# Side-chain swaps in a nanobody against VS_2635

The target is the UPF0149 protein VS_2635 from Vibrio atlanticus.

Target sequence: MSETTLPDYLTVATELQSASLAVNPAEMHGLLTGMLSGGLNLADKSWQPLIFDYTNEGMGWPDRALTLAEATLKVTTSEITGSGMELSMLLPDEDASASLFDLADGVSDWINHFISGLGLVGAQLNKASDGTKEALADLEEMAKLGIDEDDDMEEQAQLLEHVIEHVKACALTIHAEFGARPSEDAAPTIH

Starting nanobody, numbered sequentially rather than by an antibody scheme: EVQLVESGGGLVQPGGSLTLSCAASGFTIDDAYLAWYRQAPGKKRELVAGVGLTGRTTYMDSVKGRFTISRDNAKNSVYLQMNSLRAEDTAVYYCAAELWSGKLRRYWGQGTLVTVSS

Predicted structure:
């Protein structure tokens, strides 16, 4: 049940703020997803020192915040390695308390930290296939998108939903090239 | 000038097939999200099918398995193959292109009427 859906955005935001961590939920999830897509080892806790270095000057996270990060990573790992090839993004919810501007900022935050996560695990992006380079270029362009207060807000919301789906597709493409496989330990060879 | 020109609409019997085409000019579709929408009388325009920049497709539930969207970047065109047509598929069909460079923009074609009737 809880392993099939991401934690609630506001719950995560509250715990990150209470822990005085300088990341929001979209940034945290983007970073974790980027690390997974870049080849993070699925069998160990090597992700923790990396996020401690990136977000907290090497200091660990308080237990409540770390528990939420681990739950988030678990859900995303299941989604991105599952047969459905689905990916959820931890973003502000317009229906709850966020504006369209908040949602667009969340998408940009997610993308920028996704790219950082790829770097943290050492993905060799300069040697990526043409398809993966195209996905990266698309992500970089979409991270710059803004909501124009003078344009139709409902139309922009509809288009942003399509952008979010494309962001997910780009991440899955990158994961397909650089991500670790669920059945592998550290060796690339299967018996 | 950005233009989208639909063709292929018409009258067809239930169970029949039609192929809608949409030719783009004034821009290349390589970097565009492409979609077909439809609007039945008295209803809101609704997304029927979309195809993203990477070729990933989405469909509304009622058309899955019957309709296929495709893009041909070399011909600067997008297509909707409609099979096993039903009366409820009767609508004006619109081609749309979305450009996501800097700002979110959507361009519409003129629409082509599809009528499914005995």
């Amino acid at each position: 049940m809880s392993e099939t859906t991401l934690p609630d955005y506001l719950t995560v935001a509250t715990e990150l703020q209470s822990a005085s961590l300088a990341v929001n939920p979209a940034e945290m999830h983007g970073l974790l997803t980027g690390m997974l897509s870049g080849g993070l080892n699925l069998a160990d806790k090597s992700w923790q020192p990396l996020i401690f270095d990136y977000t907290n000057e090497g200091m660990g996270w308080p237990d409540r915040a770390l528990t939420l990060a681990e739950a988030t990573l678990k859900v995303t790992t299941s989604e991105i390695t599952g047969s459905g090839m689905e990916l959820s993004m931890l973003l502000p919810d317009e229906d709850a308390s966020a504006s369209l501007f908040d949602l667009a900022d969340g998408v940009s935050d997610w993308i920028n930290h996704f790219i950082s996560g790829l770097g943290l695990v050492g993905a060799q992006l300069n040697k990526a296939s043409d398809g993966t380079k195209e996905a990266l270029a698309d992500l970089e362009e979409m991270a710059k998108l803004g909501i124009d207060e003078d344009d139709d807000m409902e139309e922009q919301a509809q288009l942003l939903e399509h952008v979010i789906e494309h962001v997910k597709a780009c991440a899955l493409t990158i994961h397909a090239e650089f991500g670790a496989r669920p059945s592998e330990d550290a060796a690339p060879t299967i018996h | 000038e950005v233009q989208l020109v639909e063709s292929g609409g018409g009258l067809v019997q239930p169970g029949g097939s039609l192929t809608l085409s949409c030719a783009a000019s004034g821009f290349t579709i390589d970097d565009a999200y492409l979609a077909w929408y439809r609007q039945a009388p008295g209803k809101k325009r609704e997304l029927v099918a979309g195809v993203g920049l990477t070729g990933r497709t989405t469909y509304m539930d009622s058309v899955k398995g019957r309709f296929t969207i495709s893009r041909d970047n070399a011909k600067n065109s997008v297509y909707l193959q409609m099979n096993s047509l039903r009366a409820e598929d009767t609508a004006v069909y619109y081609c749309a292109a979305e450009l996501w460079s800097g700002k979110l923009r959507r361009y519409w074609g003129q629409g082509t009427l599809v009528t499914v009737s005995s």

All structures and effects on binding described here are computed predictions, not laboratory measurements.

## W100L and S101G

In the W100L/S101G mutant, the predicted interaction with the target is weakened. In the binder's CDR3, Trp100 lies against target Met142, His162, Val163 and His166, whereas leucine reaches only Val163. Gly101 gives up serine's hydrogen bond to target Glu141, and salt bridges to target Asp151 and Glu155 also disappear. Either swap could be responsible, and the starting design remains the running best.

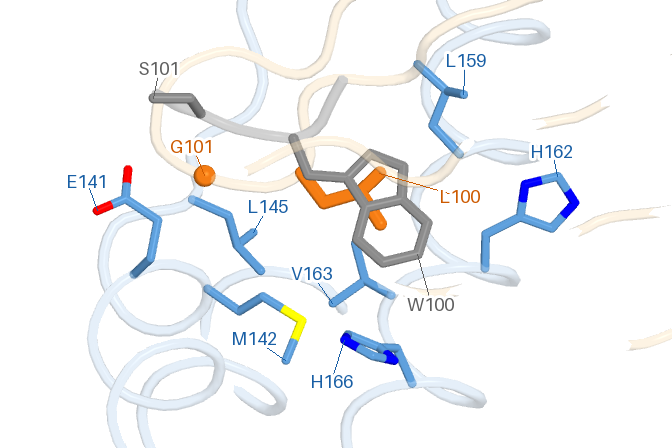
W100L and S101G, with old side chains in gray, new ones in orange, and target residues including Glu141, Met142 and Val163 in blue. These views use one predicted model apiece and draw its polar contacts as dashes; the text follows the consensus of the predictions, so the two can differ.

## K103L and R105K

If K103L and R105K are made, binding is predicted to be better. Binder position 103 loses its salt bridge to target Asp148, but leucine rests along more of that loop, from Gly146 through Ile147 to Asp148. Lys105 keeps the salt bridge that arginine makes with target Asp151. Broader packing plausibly outweighs the lost charge pair, although neither swap is tested alone. Both enter the running best.

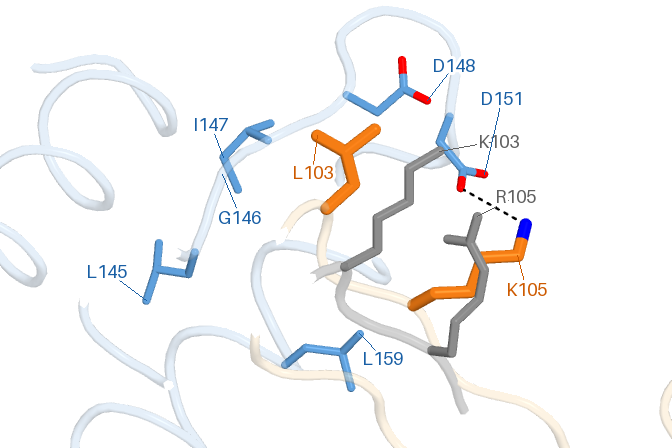
K103L and R105K beside target Gly146, Ile147, Asp148 and Asp151.

## W100L

W100L alone is expected to weaken the complex. Leucine still meets target His162 and Val163 but lets go of Met142 and His166. Binder Ser101 also loses its hydrogen bonds to target Glu141, and binder Asp31 comes close to the like charge of target Asp138. In this background, the smaller side chain seems unable to replace the broad indole ring. The running best keeps Trp100.

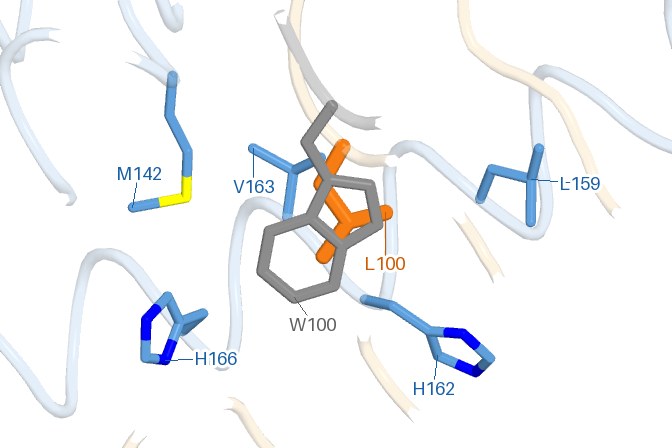
W100L among target Met142, Leu159, His162, Val163 and His166.

## W100F and L103N

For the W100F/L103N mutant, the modelled interface binds worse. Phenylalanine retains tryptophan's contacts except the one with target His166. Asn103 forms a hydrogen bond to target Asp148 but no longer covers Gly146 and Ile147. Both swaps reduce nonpolar surface, which may account for the decline, but their shares cannot be separated. Neither is kept.

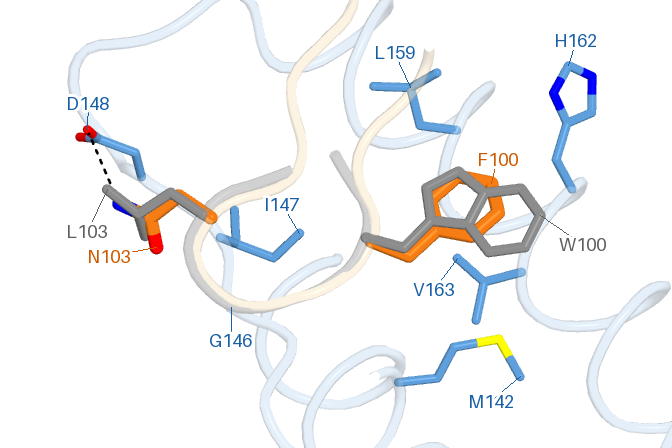
W100F and L103N with target Met142, His162, Val163 and the Gly146 to Asp148 loop.

## G52H and L104W

In the G52H/L104W mutant, the computed interaction is greatly weakened. In the running best, binder Gly52 only grazes target Asp138, while binder Leu104 nestles among target Leu145, Leu159 and Leu160 and pairs its backbone with Gly146. The mutant cannot be placed reliably on the target, so its contacts offer no explanation. Crowding by either larger side chain is a reasonable guess, and both swaps are dropped.

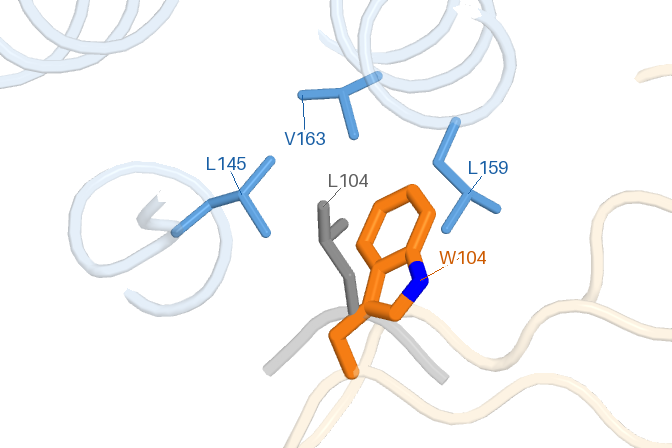
L104W near target Leu145, Leu159 and Val163, with the old binder laid onto the new pose.

## G52V and L103Q

If G52V and L103Q are made, predicted binding is comparable to that of the running best. Val52, in CDR2, gains contact with target His166. Gln103 leaves target Gly146 and Ile147, stays against Asp148 and forms a hydrogen bond to Asp151. Binder Arg56 also picks up a salt bridge to target Asp138. Gains and losses may cancel, or each may be small. The running best is unchanged.

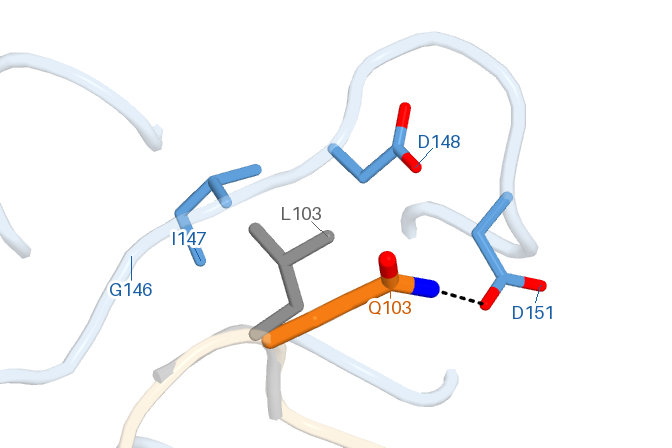
L103Q beside target Gly146, Ile147, Asp148 and Asp151.

## R56M and S101G

Together, R56M and S101G are expected to strengthen the complex greatly. Binder Arg56 lies over a largely nonpolar helical patch, target Ala135, Ala169 and Cys170, with hydrogen bonds to Thr173 and the Ala169 backbone. Methionine forgoes those bonds, covers the same patch and adds target His166. A flexible, uncharged chain may suit this surface because it avoids the cost of drawing a charge out of water.

Gly101 loses serine's hydrogen bonds to target Glu141, and binder Gly102 loses a backbone bond to target Lys144. Meanwhile, binder Tyr33 settles against target His162 and His166, and framework Leu47 against the same His162. The credit belongs to the pair of swaps, and both join the running best.

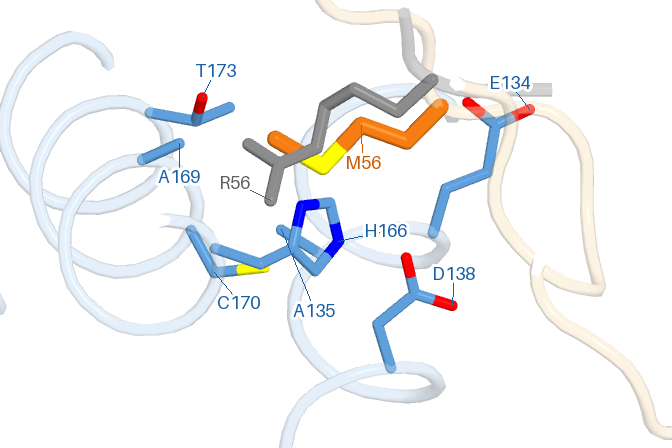
R56M with target Ala135, His166, Ala169, Cys170 and Thr173.

## Y33N and G101Y

For the Y33N/G101Y mutant, the interface is predicted to bind far worse. The ring of Tyr33, in CDR1, leans on target His162 and His166, whereas the shorter asparagine finds no lasting partner. Tyr101 does gain contact with target Glu141, but binder Leu47, Leu53 and Thr54 all lose packing. The missing ring, the added bulk at 101 or both may unseat the binder. Neither swap is carried forward.

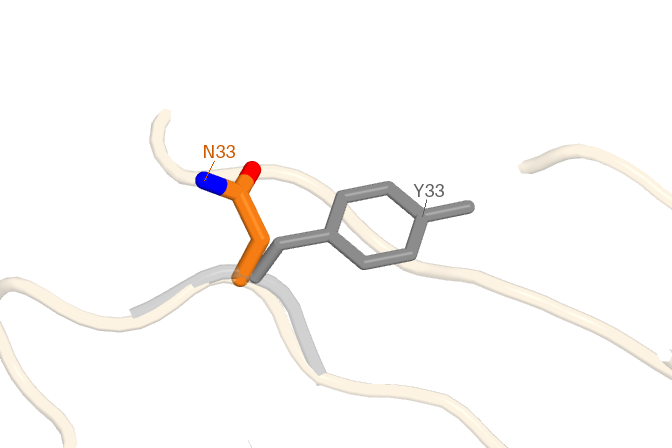
Y33N, with the old binder laid onto the new pose and no target residue near enough to draw.

## G52V

In the G52V mutant, the modelled interaction is weakened. Valine again reaches target His166, but binder Tyr33 now loses both target His162 and His166, and binder Leu47 loses His162 as well. The branched side chain appears to gain its contact at its neighbours' expense. This would also fit the neutral G52V/L103Q mutant, whose parent has no such Tyr33 or Leu47 contacts to lose. The running best stands.

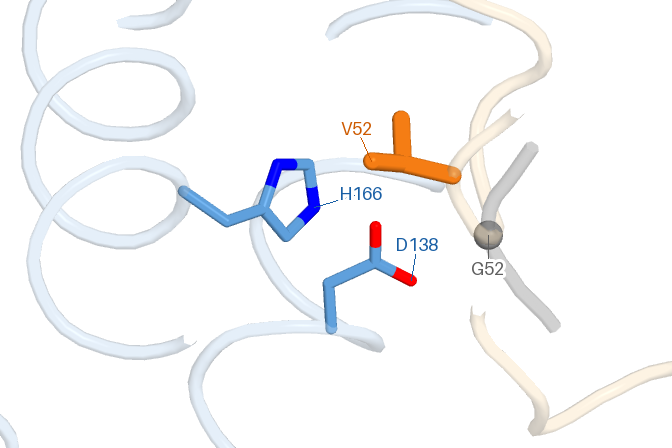
G52V beside target Asp138 and His166.

## L53R and E98M

If L53R and E98M are made, binding is expected to be much poorer. Arg53 exchanges leucine's contact with target Glu141 for a salt bridge to Asp138 and a hydrogen bond to the Ala137 backbone. Met98 touches target Leu159 and His162 but lacks glutamate's hydrogen bond to the histidine. Binder Tyr33, Met56 and Leu103 also shed packing. The new salt bridge apparently cannot repay these scattered losses, whichever swap causes them, and both are set aside.

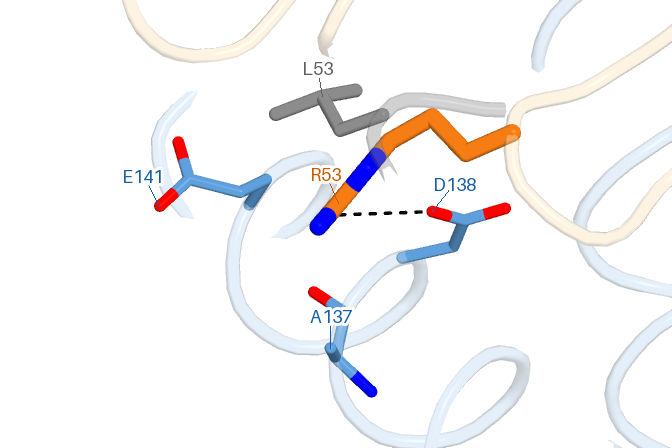
L53R with target Ala137, Asp138 and Glu141.

## W100L and L103R

W100L with L103R is expected to weaken the complex greatly. Leu100 holds none of tryptophan's contacts steadily. Arg103 forms salt bridges with target Asp148 and Asp151 in place of leucine's packing along the loop, while binder Tyr33 and Met56 lose target His162 and His166, respectively. Matching the loop's negative charge seems a poor substitute for a close fit against the helices. The running best takes neither swap.

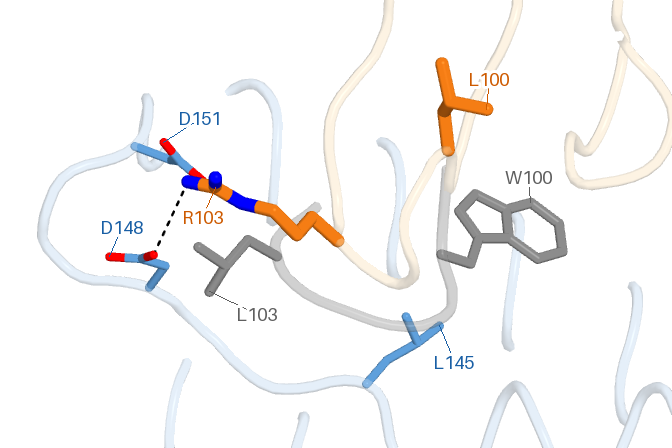
W100L and L103R with target Leu145, Asp148 and Asp151, the old binder laid onto the new pose.

## M56L and L103P

For the M56L/L103P mutant, the computed interface probably binds worse. Leucine is nonpolar like methionine but shorter and branched, and it only skims the patch around target Ala135, His166 and Cys170. Pro103 keeps contact with target Asp148 while losing Gly146 and Ile147. Reach and shape may therefore matter alongside hydrophobicity, although the outcome is uncertain. Neither swap is kept.

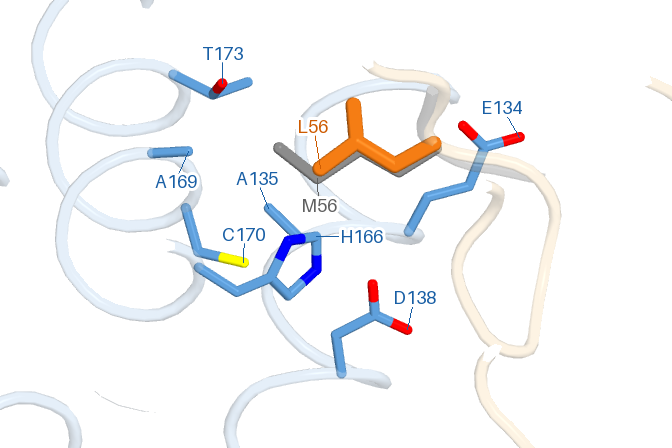
M56L near target Ala135, His166, Ala169 and Cys170.

## L53H and W100Y

In the L53H/W100Y mutant, the predicted interaction is weakened. His53 lies against target Asp138 and hydrogen-bonds to it, giving up leucine's contact with Glu141. Tyr100 keeps target Met142 and Val163 but misses His162 and His166, which also lose their contacts with binder Tyr33; binder Leu47 leaves His162 too. Uncovering these histidines is a plausible cause, though it cannot be assigned to one swap. The running best stays as it is.

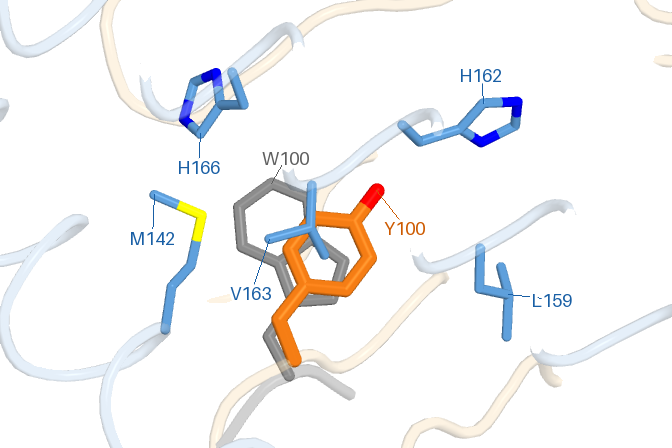
W100Y among target Met142, Leu159, His162, Val163 and His166.

## G52S

If G52S is made, binding is predicted to be better. Where glycine merely brushes target Asp138, serine donates a hydrogen bond to it. Binder Thr54 now also touches and hydrogen-bonds to that aspartate, while binder Met56 slips off target Ala169. Unlike valine, serine leaves the binder's Tyr33 and Leu47 in contact with the target, suggesting that a small hydroxyl group can satisfy the carboxylate with little disturbance. G52S joins the running best.

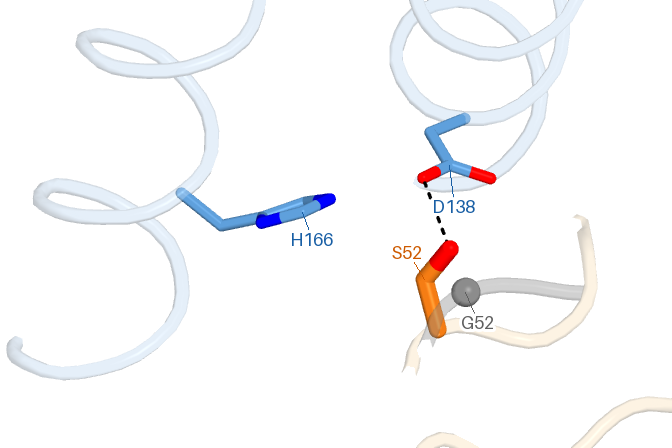
G52S beside target Asp138 and His166.

## L53P and W100F

L53P with W100F is expected to leave the strength of the complex about unchanged. Pro53 loses leucine's contact with target Glu141 and scarcely meets Asp138. Phe100, however, reaches all of tryptophan's partners plus target Leu159, and binder Gly102 regains its backbone bond to target Lys144. A smaller aromatic ring seems able to fill the site in this setting. With no clear gain, the running best is retained.

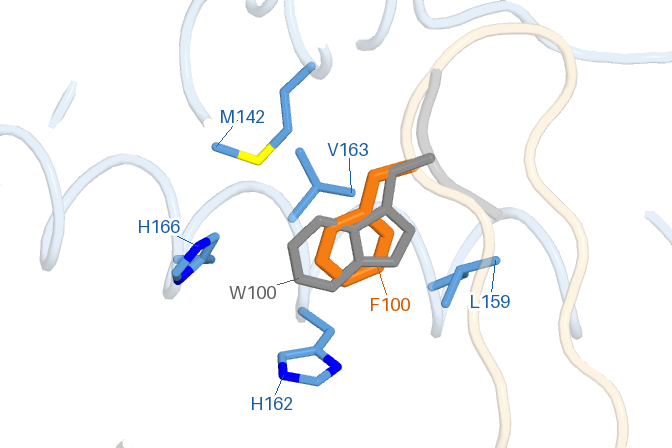
W100F among target Met142, Leu159, His162, Val163 and His166.

## T54S and W100L

For the T54S/W100L mutant, the modelled interface binds about as well as that of the running best. Ser54 preserves threonine's hydrogen bonds to target Asp138 and the Glu134 backbone, and adds one from its own backbone to Asp138. Leu100 touches only target Leu159 and Val163, while binder Gly102 again bonds to target Lys144.

The reduced packing at 100 does not explain why leucine is tolerated here when the earlier W100L mutants fare worse. Firmer anchoring of CDR2 by Ser52 and Ser54 may compensate, but this is not tested separately. Neither swap is adopted.

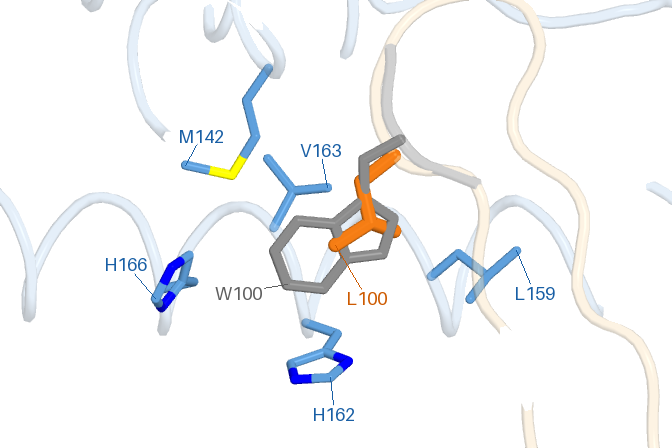
W100L with target Met142, Leu159, His162, Val163 and His166.

## G102L and L103H

In the G102L/L103H mutant, the computed interaction is greatly weakened. Binder Gly102 makes a backbone hydrogen bond with target Gly146, whereas Leu102 only skirts that loop. His103 keeps no stable hold where leucine spans target Gly146 to Asp148. Further away, binder Ser52 loses target Asp138, and binder Tyr33 and Leu47 lose target His162. Glycine may permit a close backbone approach that leucine prevents, though the histidine could equally contribute. Both swaps are dropped.

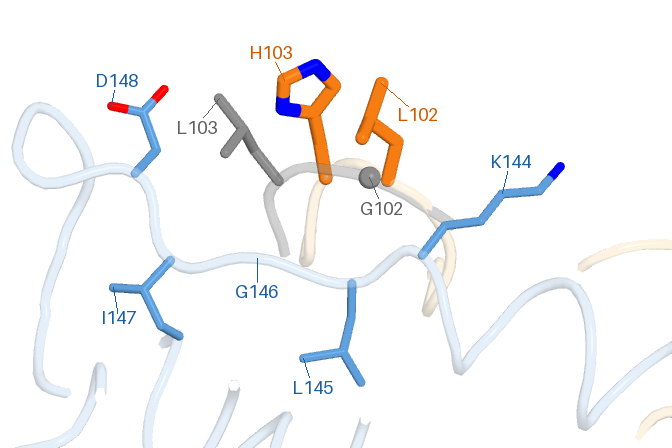
G102L and L103H along target Lys144, Leu145, Gly146, Ile147 and Asp148.

## The overall best design

The best design carries G52S, R56M, S101G, K103L and R105K. It is predicted to bind far better than the starting nanobody, through a confidently modelled interface.

Final sequence: EVQLVESGGGLVQPGGSLTLSCAASGFTIDDAYLAWYRQAPGKKRELVAGVSLTGMTTYMDSVKGRFTISRDNAKNSVYLQMNSLRAEDTAVYYCAAELWGGLLKRYWGQGTLVTVSS

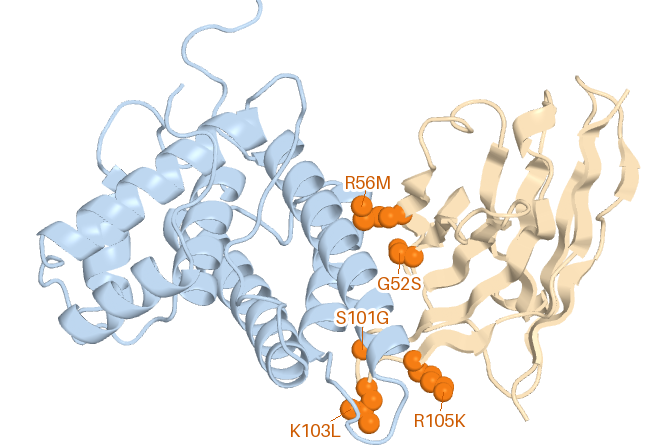
The whole final complex, with the target in pale blue, the binder in pale orange and side chains that differ from the start as orange spheres.

## What this target wants from a binder

On the target's helices, the predictions favor broad nonpolar and aromatic cover. Binder Trp100 spans target Met142, His162, Val163 and His166, with binder Tyr33, Leu47 and Glu98 also gathered around that His162. Tryptophan is the most dependable choice at 100; phenylalanine and leucine keep pace only in double mutants that already have Ser52. At binder position 56, long, uncharged methionine is favored for target Ala135 and Cys170, in company with Gly101.

At target Asp138, the predictions favor small hydroxyl side chains: serine at binder position 52, and threonine or serine at 54. Along the target's loop, they favor binder Gly102 for backbone pairing and leucines at 103 and 104 for packing. Binder Lys105 and Arg106 supply positive charges for target Asp151 and Glu155.

The swaps to avoid, mostly judged in pairs, are those that add bulk at binder positions 52, 101, 102 or 104, remove the ring at 33, or give up Glu98's hydrogen bond. No mutant that trades leucine at 53 or 103 for a polar or charged side chain improves predicted binding, even when a new hydrogen bond or salt bridge forms.